# Substitutions in a nanobody against bis(5'-nucleosyl)-tetraphosphatase

The target is bacterial bis(5'-nucleosyl)-tetraphosphatase (symmetrical): MATYLIGDVHGCYDELIALLHQVEFTPGSDTLWLTGDLVARGPGSLEVLRYVKSLGDCVRLVLGNHDLHLLAVFAGISRNKPKDRLTPLLEAPDADELLNWLRRQPLLQVDEEKKLVMAHAGITPQWDLQTAKDWRARC

The starting nanobody, numbered sequentially along its chain: QVQLQESGGGLVQAGGSLRLSCAASGNIENFFLTGWYRQAPGKEREFVAGIVLGHPYYADSVKGRFTISRDNAKNTVYLQMNSLKPEDTAVYYCAAEDLDSYKIYWGQGTQVTVSS

Predicted structure:
């Protein structure tokens, strides 16, 4: 039973699925770690979020800069940039469900058994270790 | 049930500085967004600055002049306003959006007046 680590998906749904098929990723048996930046730039941000959410406990993710930008656009405090290709996601009938699920995902993942800590690079400039552990405990 | 209380508003000359504070009755780490909006007479309420999951965001009109920060131990969000202009004159509202719901809580507002 394998653990796979994938970074910077950036809305590239077809490429994600092809990679997981190539490595024979098996939901329920294998674990997928995603280092953030699931959305933006690529054409399939909606499909990526739908897929990753459907994996449930098989996936562990942290939020990246583009995921946070999407959440800021959703909150009405940042401008949607056409180059990010987020409009199909923002206008989807399940957008609220997907984005409220996404905003609950942590900025930090800890696996104490494997002694692993995962955070997206450059994401935690105002966090200390105690704040990071408090976020994890609530998730 | 979350209560937000602004303070630090007042009258200041153009080019001056003010620091606004927003004290929250709950743990501010439970909020998805905490931040500041403002409303000038006859205008719609507009976003000024906010913290989303620990990361600051600014409206274009205030970038480089305003700094948002928070003190988790005091459950307080601050807005440092430098190089103030008459166009910054408004009622400033603290806002917080709960992480678990869509509910947005608002303070009662504090007046900032920048004289030329």

Every structure and outcome here is a computed prediction, not a measurement.

## Mutant 1

We change binder leucine 53 to tryptophan. This CDR2 leucine rests against target Leu68. The mutant is predicted to bind far less tightly than the starting nanobody, which remains our working design. No reliable pose emerges, perhaps because the indole is too bulky here.

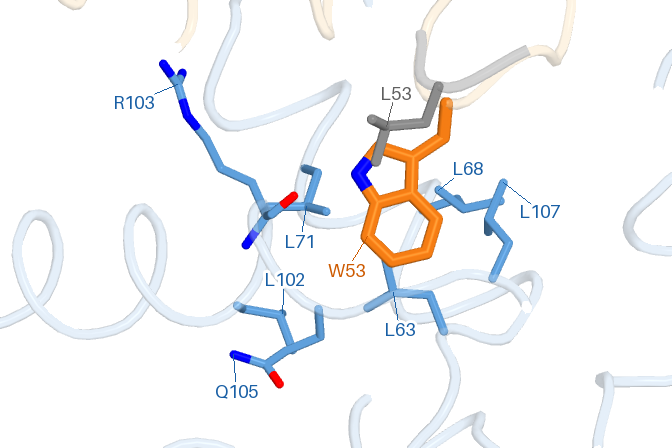
Leucine 53 to tryptophan, overlaid on the earlier pose, with the old side chain gray, the new one orange, and target residues including Leu68 and Leu71 blue. Dashes in these pictures mark polar contacts in a single prediction; only those that persist from model to model count as bonds in the text.

## Mutant 2

Binder glutamate 29 goes to valine in CDR1, and proline 56 to leucine in CDR2. Neither original residue touches the target consistently. Predicted affinity is similar, and the working design stays. The replacements make no lasting contact either, which probably explains the indifference.

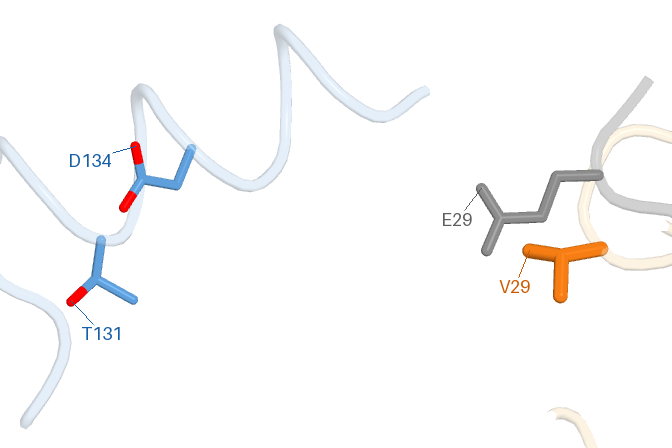
Glutamate 29 to valine, with target Thr131 and Asp134.

## Mutant 3

We pair binder leucine 53 to tryptophan with tyrosine 102 to phenylalanine, in CDR3. The originals contact target Leu68 and Asn100, respectively. The modelled mutant engages the target far less strongly than the working design and has no dependable placement. Trp53 alone does the same, so we learn little about Phe102.

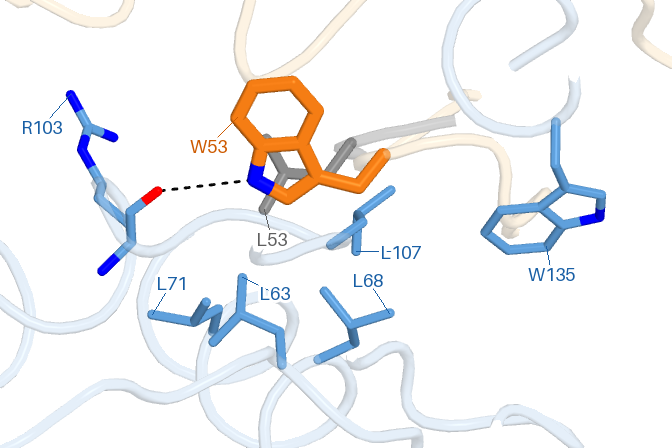
Leucine 53 to tryptophan, with target residues including Leu63, Leu68 and Leu71.

## Mutant 4

In binder CDR3 we change glutamate 97 to glutamine. The glutamate forms a salt bridge with target Arg103. The substitution is predicted to disfavor binding strongly, and the pose becomes uncertain. Glutamine is similar in size but neutral, suggesting that the charge matters.

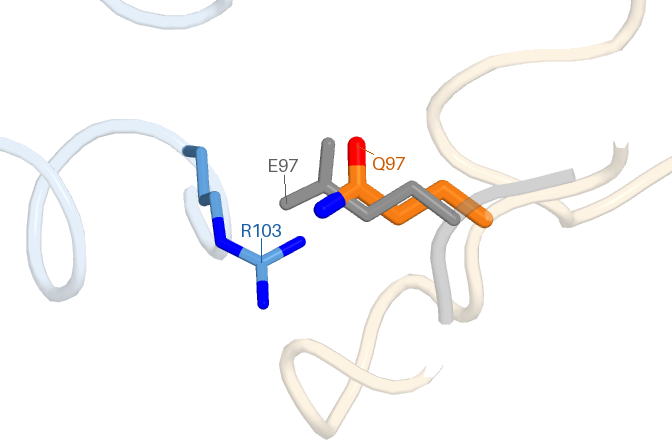
Glutamate 97 to glutamine, with target Arg103.

## Mutant 5

Next is binder leucine 33 to glutamine, in CDR1. The leucine only grazes target Ile77. The mutant is expected to bind much less tightly than the working design, and no clear pose is found. So slight a contact hardly explains this; leucine may also support the binder's own loops.

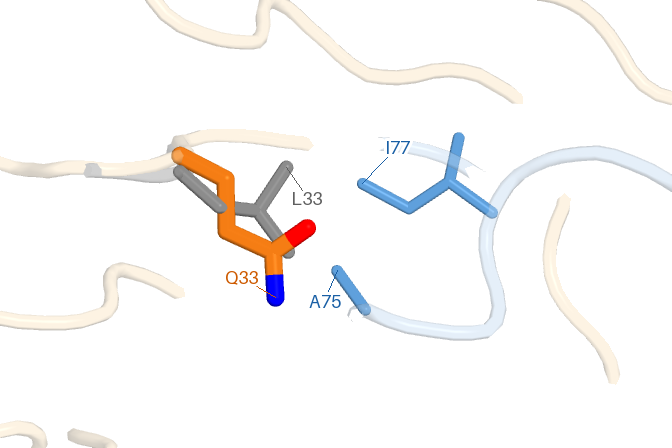
Leucine 33 to glutamine, with target Ala75 and Ile77.

## Mutant 6

In binder CDR1, phenylalanine 32 goes to isoleucine and leucine 33 to isoleucine. Phe32 lies against target Leu71, Ala75 and Arg103, while the leucine brushes Ile77. Predicted affinity is far below the working design's, with no settled pose. Both replacements are hydrophobic, so shape probably matters, though we cannot say at which position.

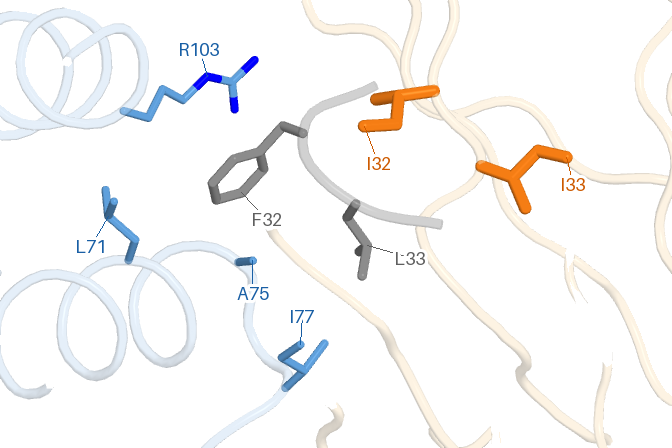
Phenylalanine 32 to isoleucine and leucine 33 to isoleucine, overlaid on the earlier pose, with target Leu71, Ala75, Ile77 and Arg103.

## Mutant 7

In binder CDR3 we change serine 101 to threonine and tyrosine 102 to proline. The serine has no stable contact; the tyrosine meets target Asn100. The modelled mutant engages the target more strongly and becomes the working design. Both new residues skim target Arg103, and the proline also skims Asn100. These light contacts explain little; proline might stiffen the loop, but neither substitution is tested alone.

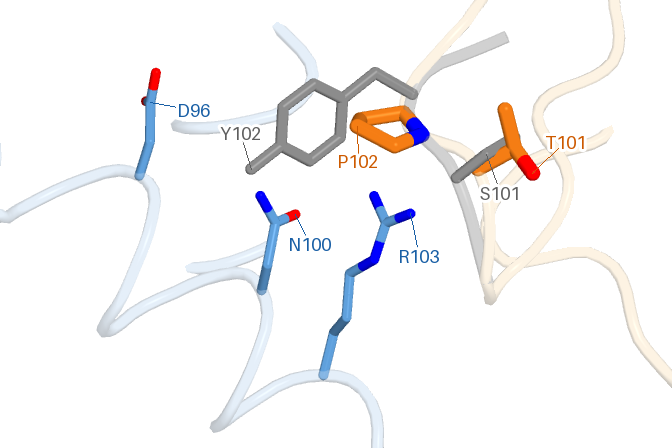
Serine 101 to threonine and tyrosine 102 to proline, with target Asp96, Asn100 and Arg103.

## Mutant 8

Binder tyrosine 57 goes to arginine, in CDR2. The ring sits against target Ala72 and Ile77. The substitution is predicted to disfavor binding and is dropped. Arginine leaves target Ile77 and only brushes Asn65, Leu68, His69 and Ala72. A flexible, charged chain probably covers this nonpolar patch less well.

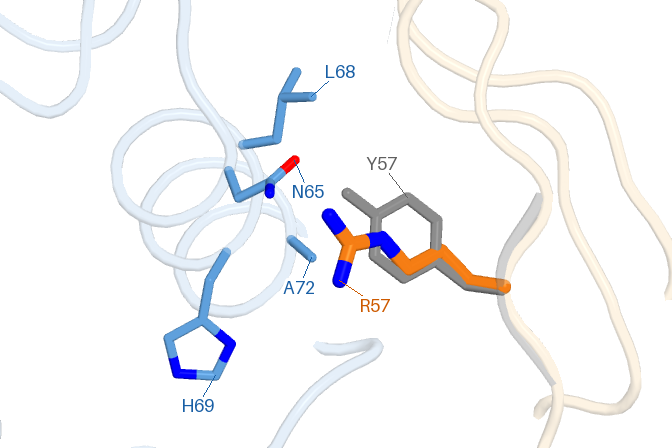
Tyrosine 57 to arginine, the old binder overlaid on the new pose, with target Asn65, Leu68, His69 and Ala72.

## Mutant 9

In binder CDR3 we change aspartate 98 to arginine and leucine 99 to isoleucine. Both originals hydrogen-bond through their backbones to target Arg103, and the leucine leans on Arg103 and Arg104. The mutant is expected to bind more tightly, and both substitutions join the working design. The backbone bonds persist, isoleucine packs against target Arg104 alone, and binder Asp100 loses its salt bridge to that arginine. These contacts do not explain the gain.

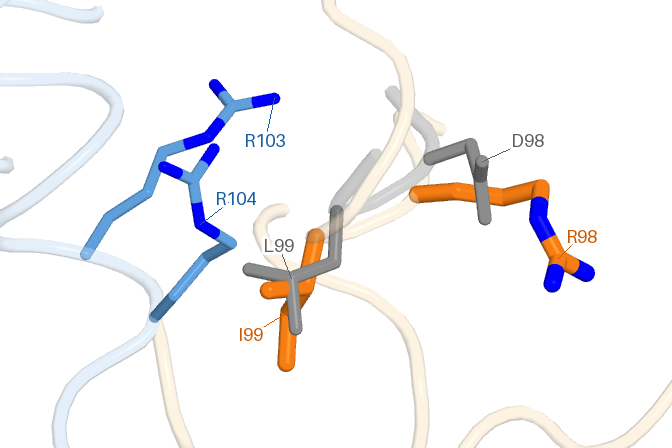
Aspartate 98 to arginine and leucine 99 to isoleucine, with target Arg103 and Arg104.

## Mutant 10

Binder phenylalanine 32 goes to glutamine and tyrosine 57 to proline. The first ring contacts target Leu71, Ala75 and Arg103; the second, Ala72 and Ile77. Computed affinity is far lower than the working design's, with no trustworthy pose. Removing both rings probably strips away nonpolar packing, and proline may distort the backbone.

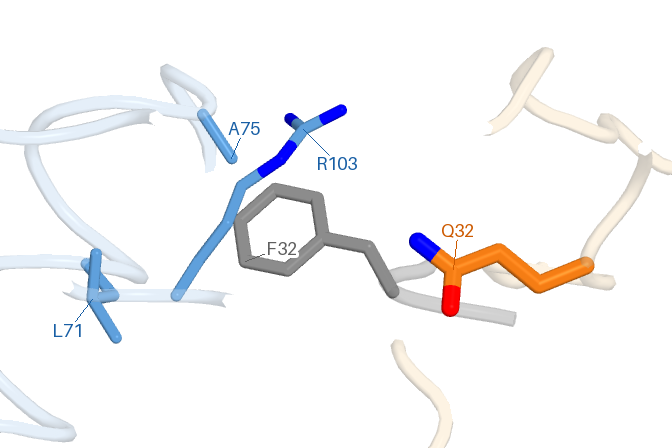
Phenylalanine 32 to glutamine, overlaid on the earlier pose, with target Leu71, Ala75 and Arg103.

## Mutant 11

We change binder isoleucine 99 to glutamine. The isoleucine rests on target Arg104, its backbone bonded to Arg103. The modelled mutant engages the target far less strongly than the working design. Yet glutamine keeps those contacts and adds hydrogen bonds to the backbone of target Arg103 and Gln105, while both it and binder Glu97 gain packing against target Arg103. The new bonds may not repay the cost of taking an amide out of water.

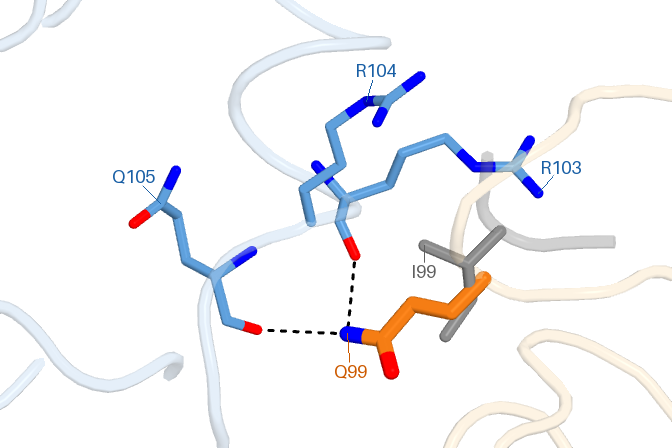
Isoleucine 99 to glutamine, with target Arg103, Arg104 and Gln105.

## Mutant 12

Binder valine 52 goes to leucine, in CDR2. The valine contacts target Ile77. The substitution is predicted to favor binding and enters the working design. Leucine reaches target Leu71 and Ala72 as well, and binder Leu33 now settles against target Ile77. The longer chain probably fills spare hydrophobic space.

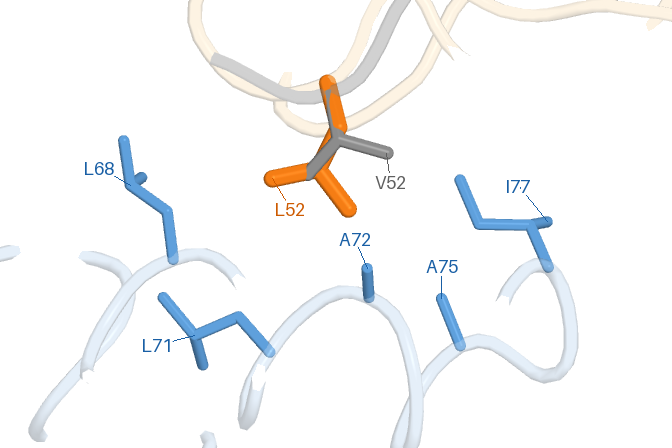
Valine 52 to leucine, with target residues including Leu71, Ala72 and Ile77.

## Mutant 13

We combine binder leucine 52 to tryptophan with isoleucine 99 to glutamine. The leucine touches target Leu71, Ala72 and Ile77; the isoleucine, Arg103 and Arg104. The mutant is expected to bind far less tightly than the working design and cannot be placed reliably. Tryptophan may crowd the site, but Gln99 is already very costly alone.

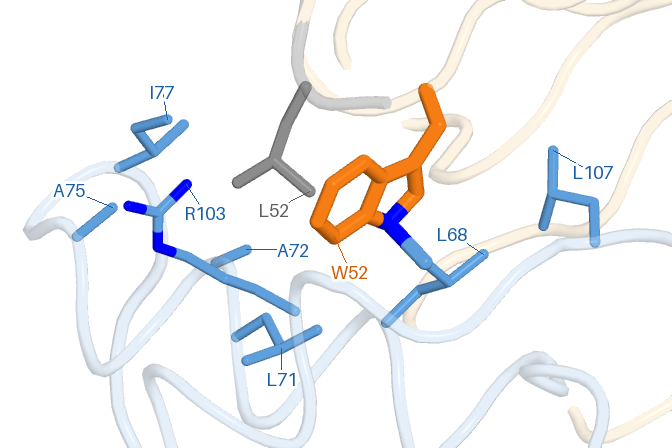
Leucine 52 to tryptophan, with target residues including Leu71, Ala72 and Ile77.

## Mutant 14

Binder phenylalanine 32 goes to leucine and tyrosine 57 to aspartate. Together these rings cover target Leu71, Ala72, Ala75, Ile77 and Arg103. Predicted affinity falls far below the working design's, and the pose is unresolved. A smaller residue at 32, a charge facing nonpolar surface at 57, or both could be responsible.

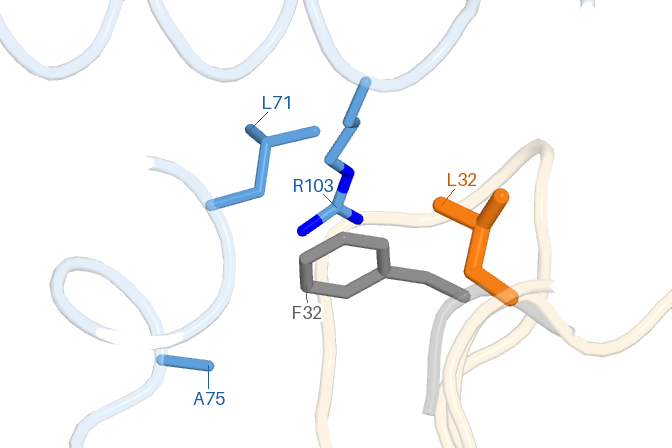
Phenylalanine 32 to leucine, overlaid on the earlier pose, with target Leu71, Ala75 and Arg103.

## Mutant 15

We change binder leucine 33 to threonine and glutamate 97 to arginine. The leucine meets target Ile77, and the glutamate pairs with Arg103. The modelled mutant engages the target much less strongly than the working design. Threonine only grazes target Ala75 and Ile77. The new arginine lies against Ala75 and bonds to its backbone, while binder Phe32 loses contact there. Binder Tyr57 gains packing with target Ser78, and binder Asp100 a backbone bond to target Arg104. The lost salt bridge and nonpolar contacts probably outweigh these additions.

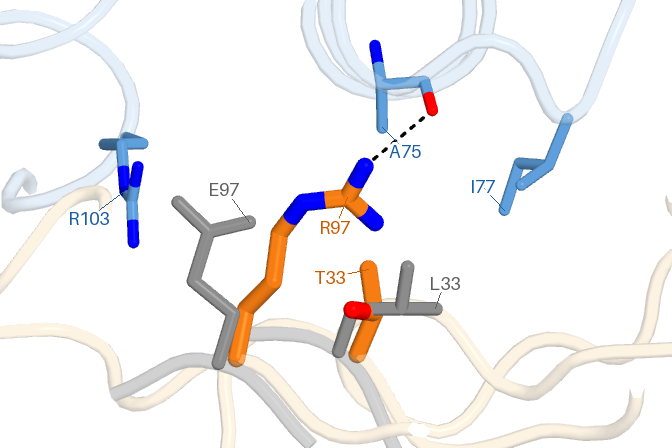
Leucine 33 to threonine and glutamate 97 to arginine, with target Ala75, Ile77 and Arg103.

## Mutant 16

Binder phenylalanine 32 goes to serine and leucine 52 to aspartate. Both originals press on the patch around target Leu71. The pair is predicted to disfavor binding strongly, and no convincing pose results. Small polar side chains presumably suit this greasy surface poorly, though their effects cannot be separated.

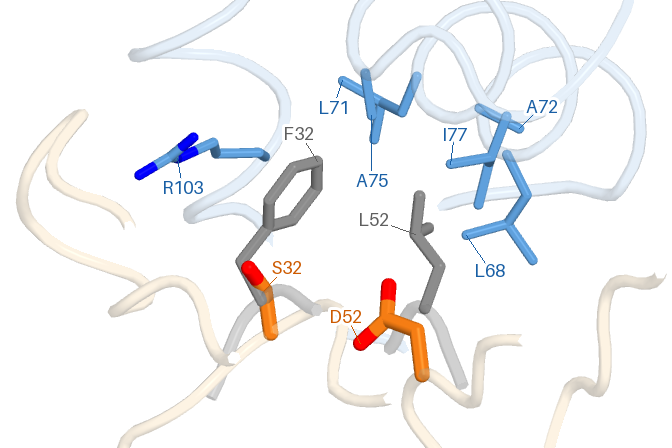
Phenylalanine 32 to serine and leucine 52 to aspartate, overlaid on the earlier pose, with target residues including Leu71, Ala75 and Ile77.

## Mutant 17

We change binder phenylalanine 32 to valine and tyrosine 57 to tryptophan. The phenylalanine contacts target Leu71, Ala75 and Arg103; the tyrosine, Ala72 and Ile77. Computed affinity is far lower than the working design's. Valine retains only target Arg103, while tryptophan adds Leu68, His69 and Ser78. Binder Ile99 and Thr101 both lose backbone bonds to target Arg103. Broader coverage at 57 apparently cannot offset these losses, and might contribute to them.

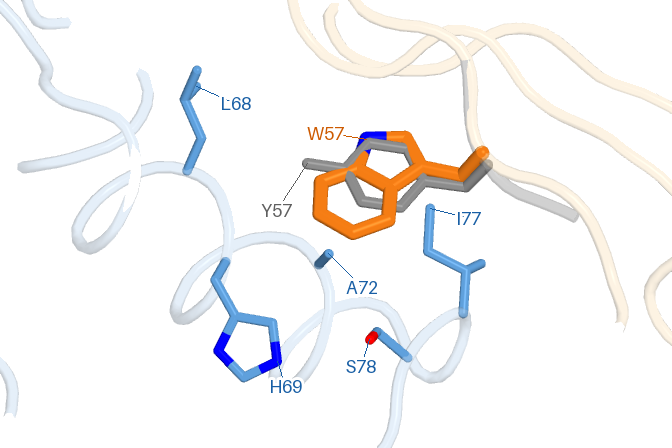
Tyrosine 57 to tryptophan, with target Leu68, His69, Ala72, Ile77 and Ser78.

## Mutant 18

Binder leucine 33 goes to proline and leucine 53 to methionine. The leucines rest on target Ile77 and Leu68, respectively. The mutant is expected to bind far less tightly than the working design, and its placement is uncertain. Proline may disturb the CDR1 backbone, but methionine's share is unknown.

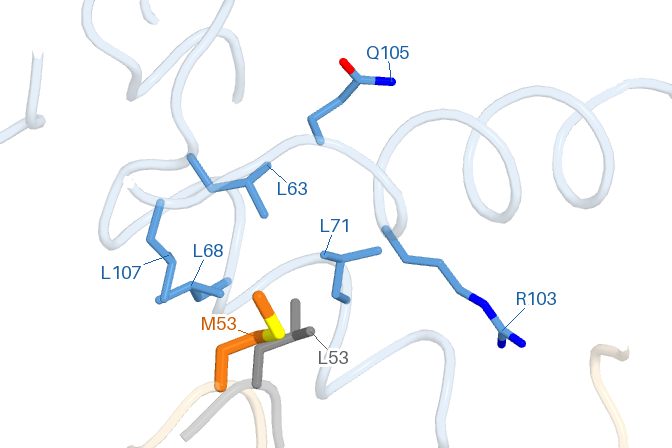
Leucine 53 to methionine, overlaid on the earlier pose, with target residues including Leu63, Leu68 and Leu71.

## What the predictions favor

The best design combines mutants 7, 9 and 12 and is predicted to bind far better than the start, with a confidently modelled interface.

Its sequence: QVQLQESGGGLVQAGGSLRLSCAASGNIENFFLTGWYRQAPGKEREFVAGILLGHPYYADSVKGRFTISRDNAKNTVYLQMNSLKPEDTAVYYCAAERIDTPKIYWGQGTQVTVSS

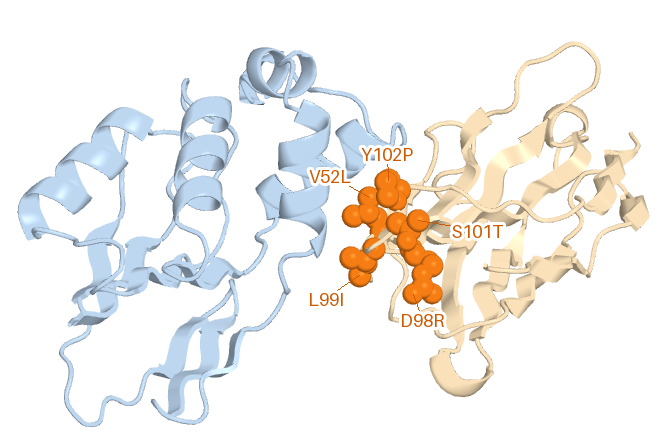
The final complex, with the target pale blue, the binder pale orange, and side chains that differ from the start as orange spheres.

The predictions favor close-fitting hydrophobic cover over target Leu68, Leu71, Ala72, Ala75 and Ile77. Binder Phe32, Leu33, framework Phe47, Leu52, Leu53, His55 and Tyr57 supply it. Leucine is preferred to valine at 52, to tryptophan at 53 and to glutamine at 33, and tyrosine to arginine at 57. Every mutant lacking Phe32 fares far worse, although each carries a second substitution.

Target Arg103 is the polar anchor. The predictions favor a carboxylate at binder position 97 to pair with it, backbone hydrogen bonds from binder Arg98, Ile99 and Thr101, and a nonpolar side chain at 99 against target Arg104. The binder's Thr101 with Pro102, and Arg98 with Ile99, are supported as pairs.

By these predictions, a designer should avoid neutralizing binder Glu97, crowding position 53, or placing polar groups at the hydrophobic positions, even where they add hydrogen bonds.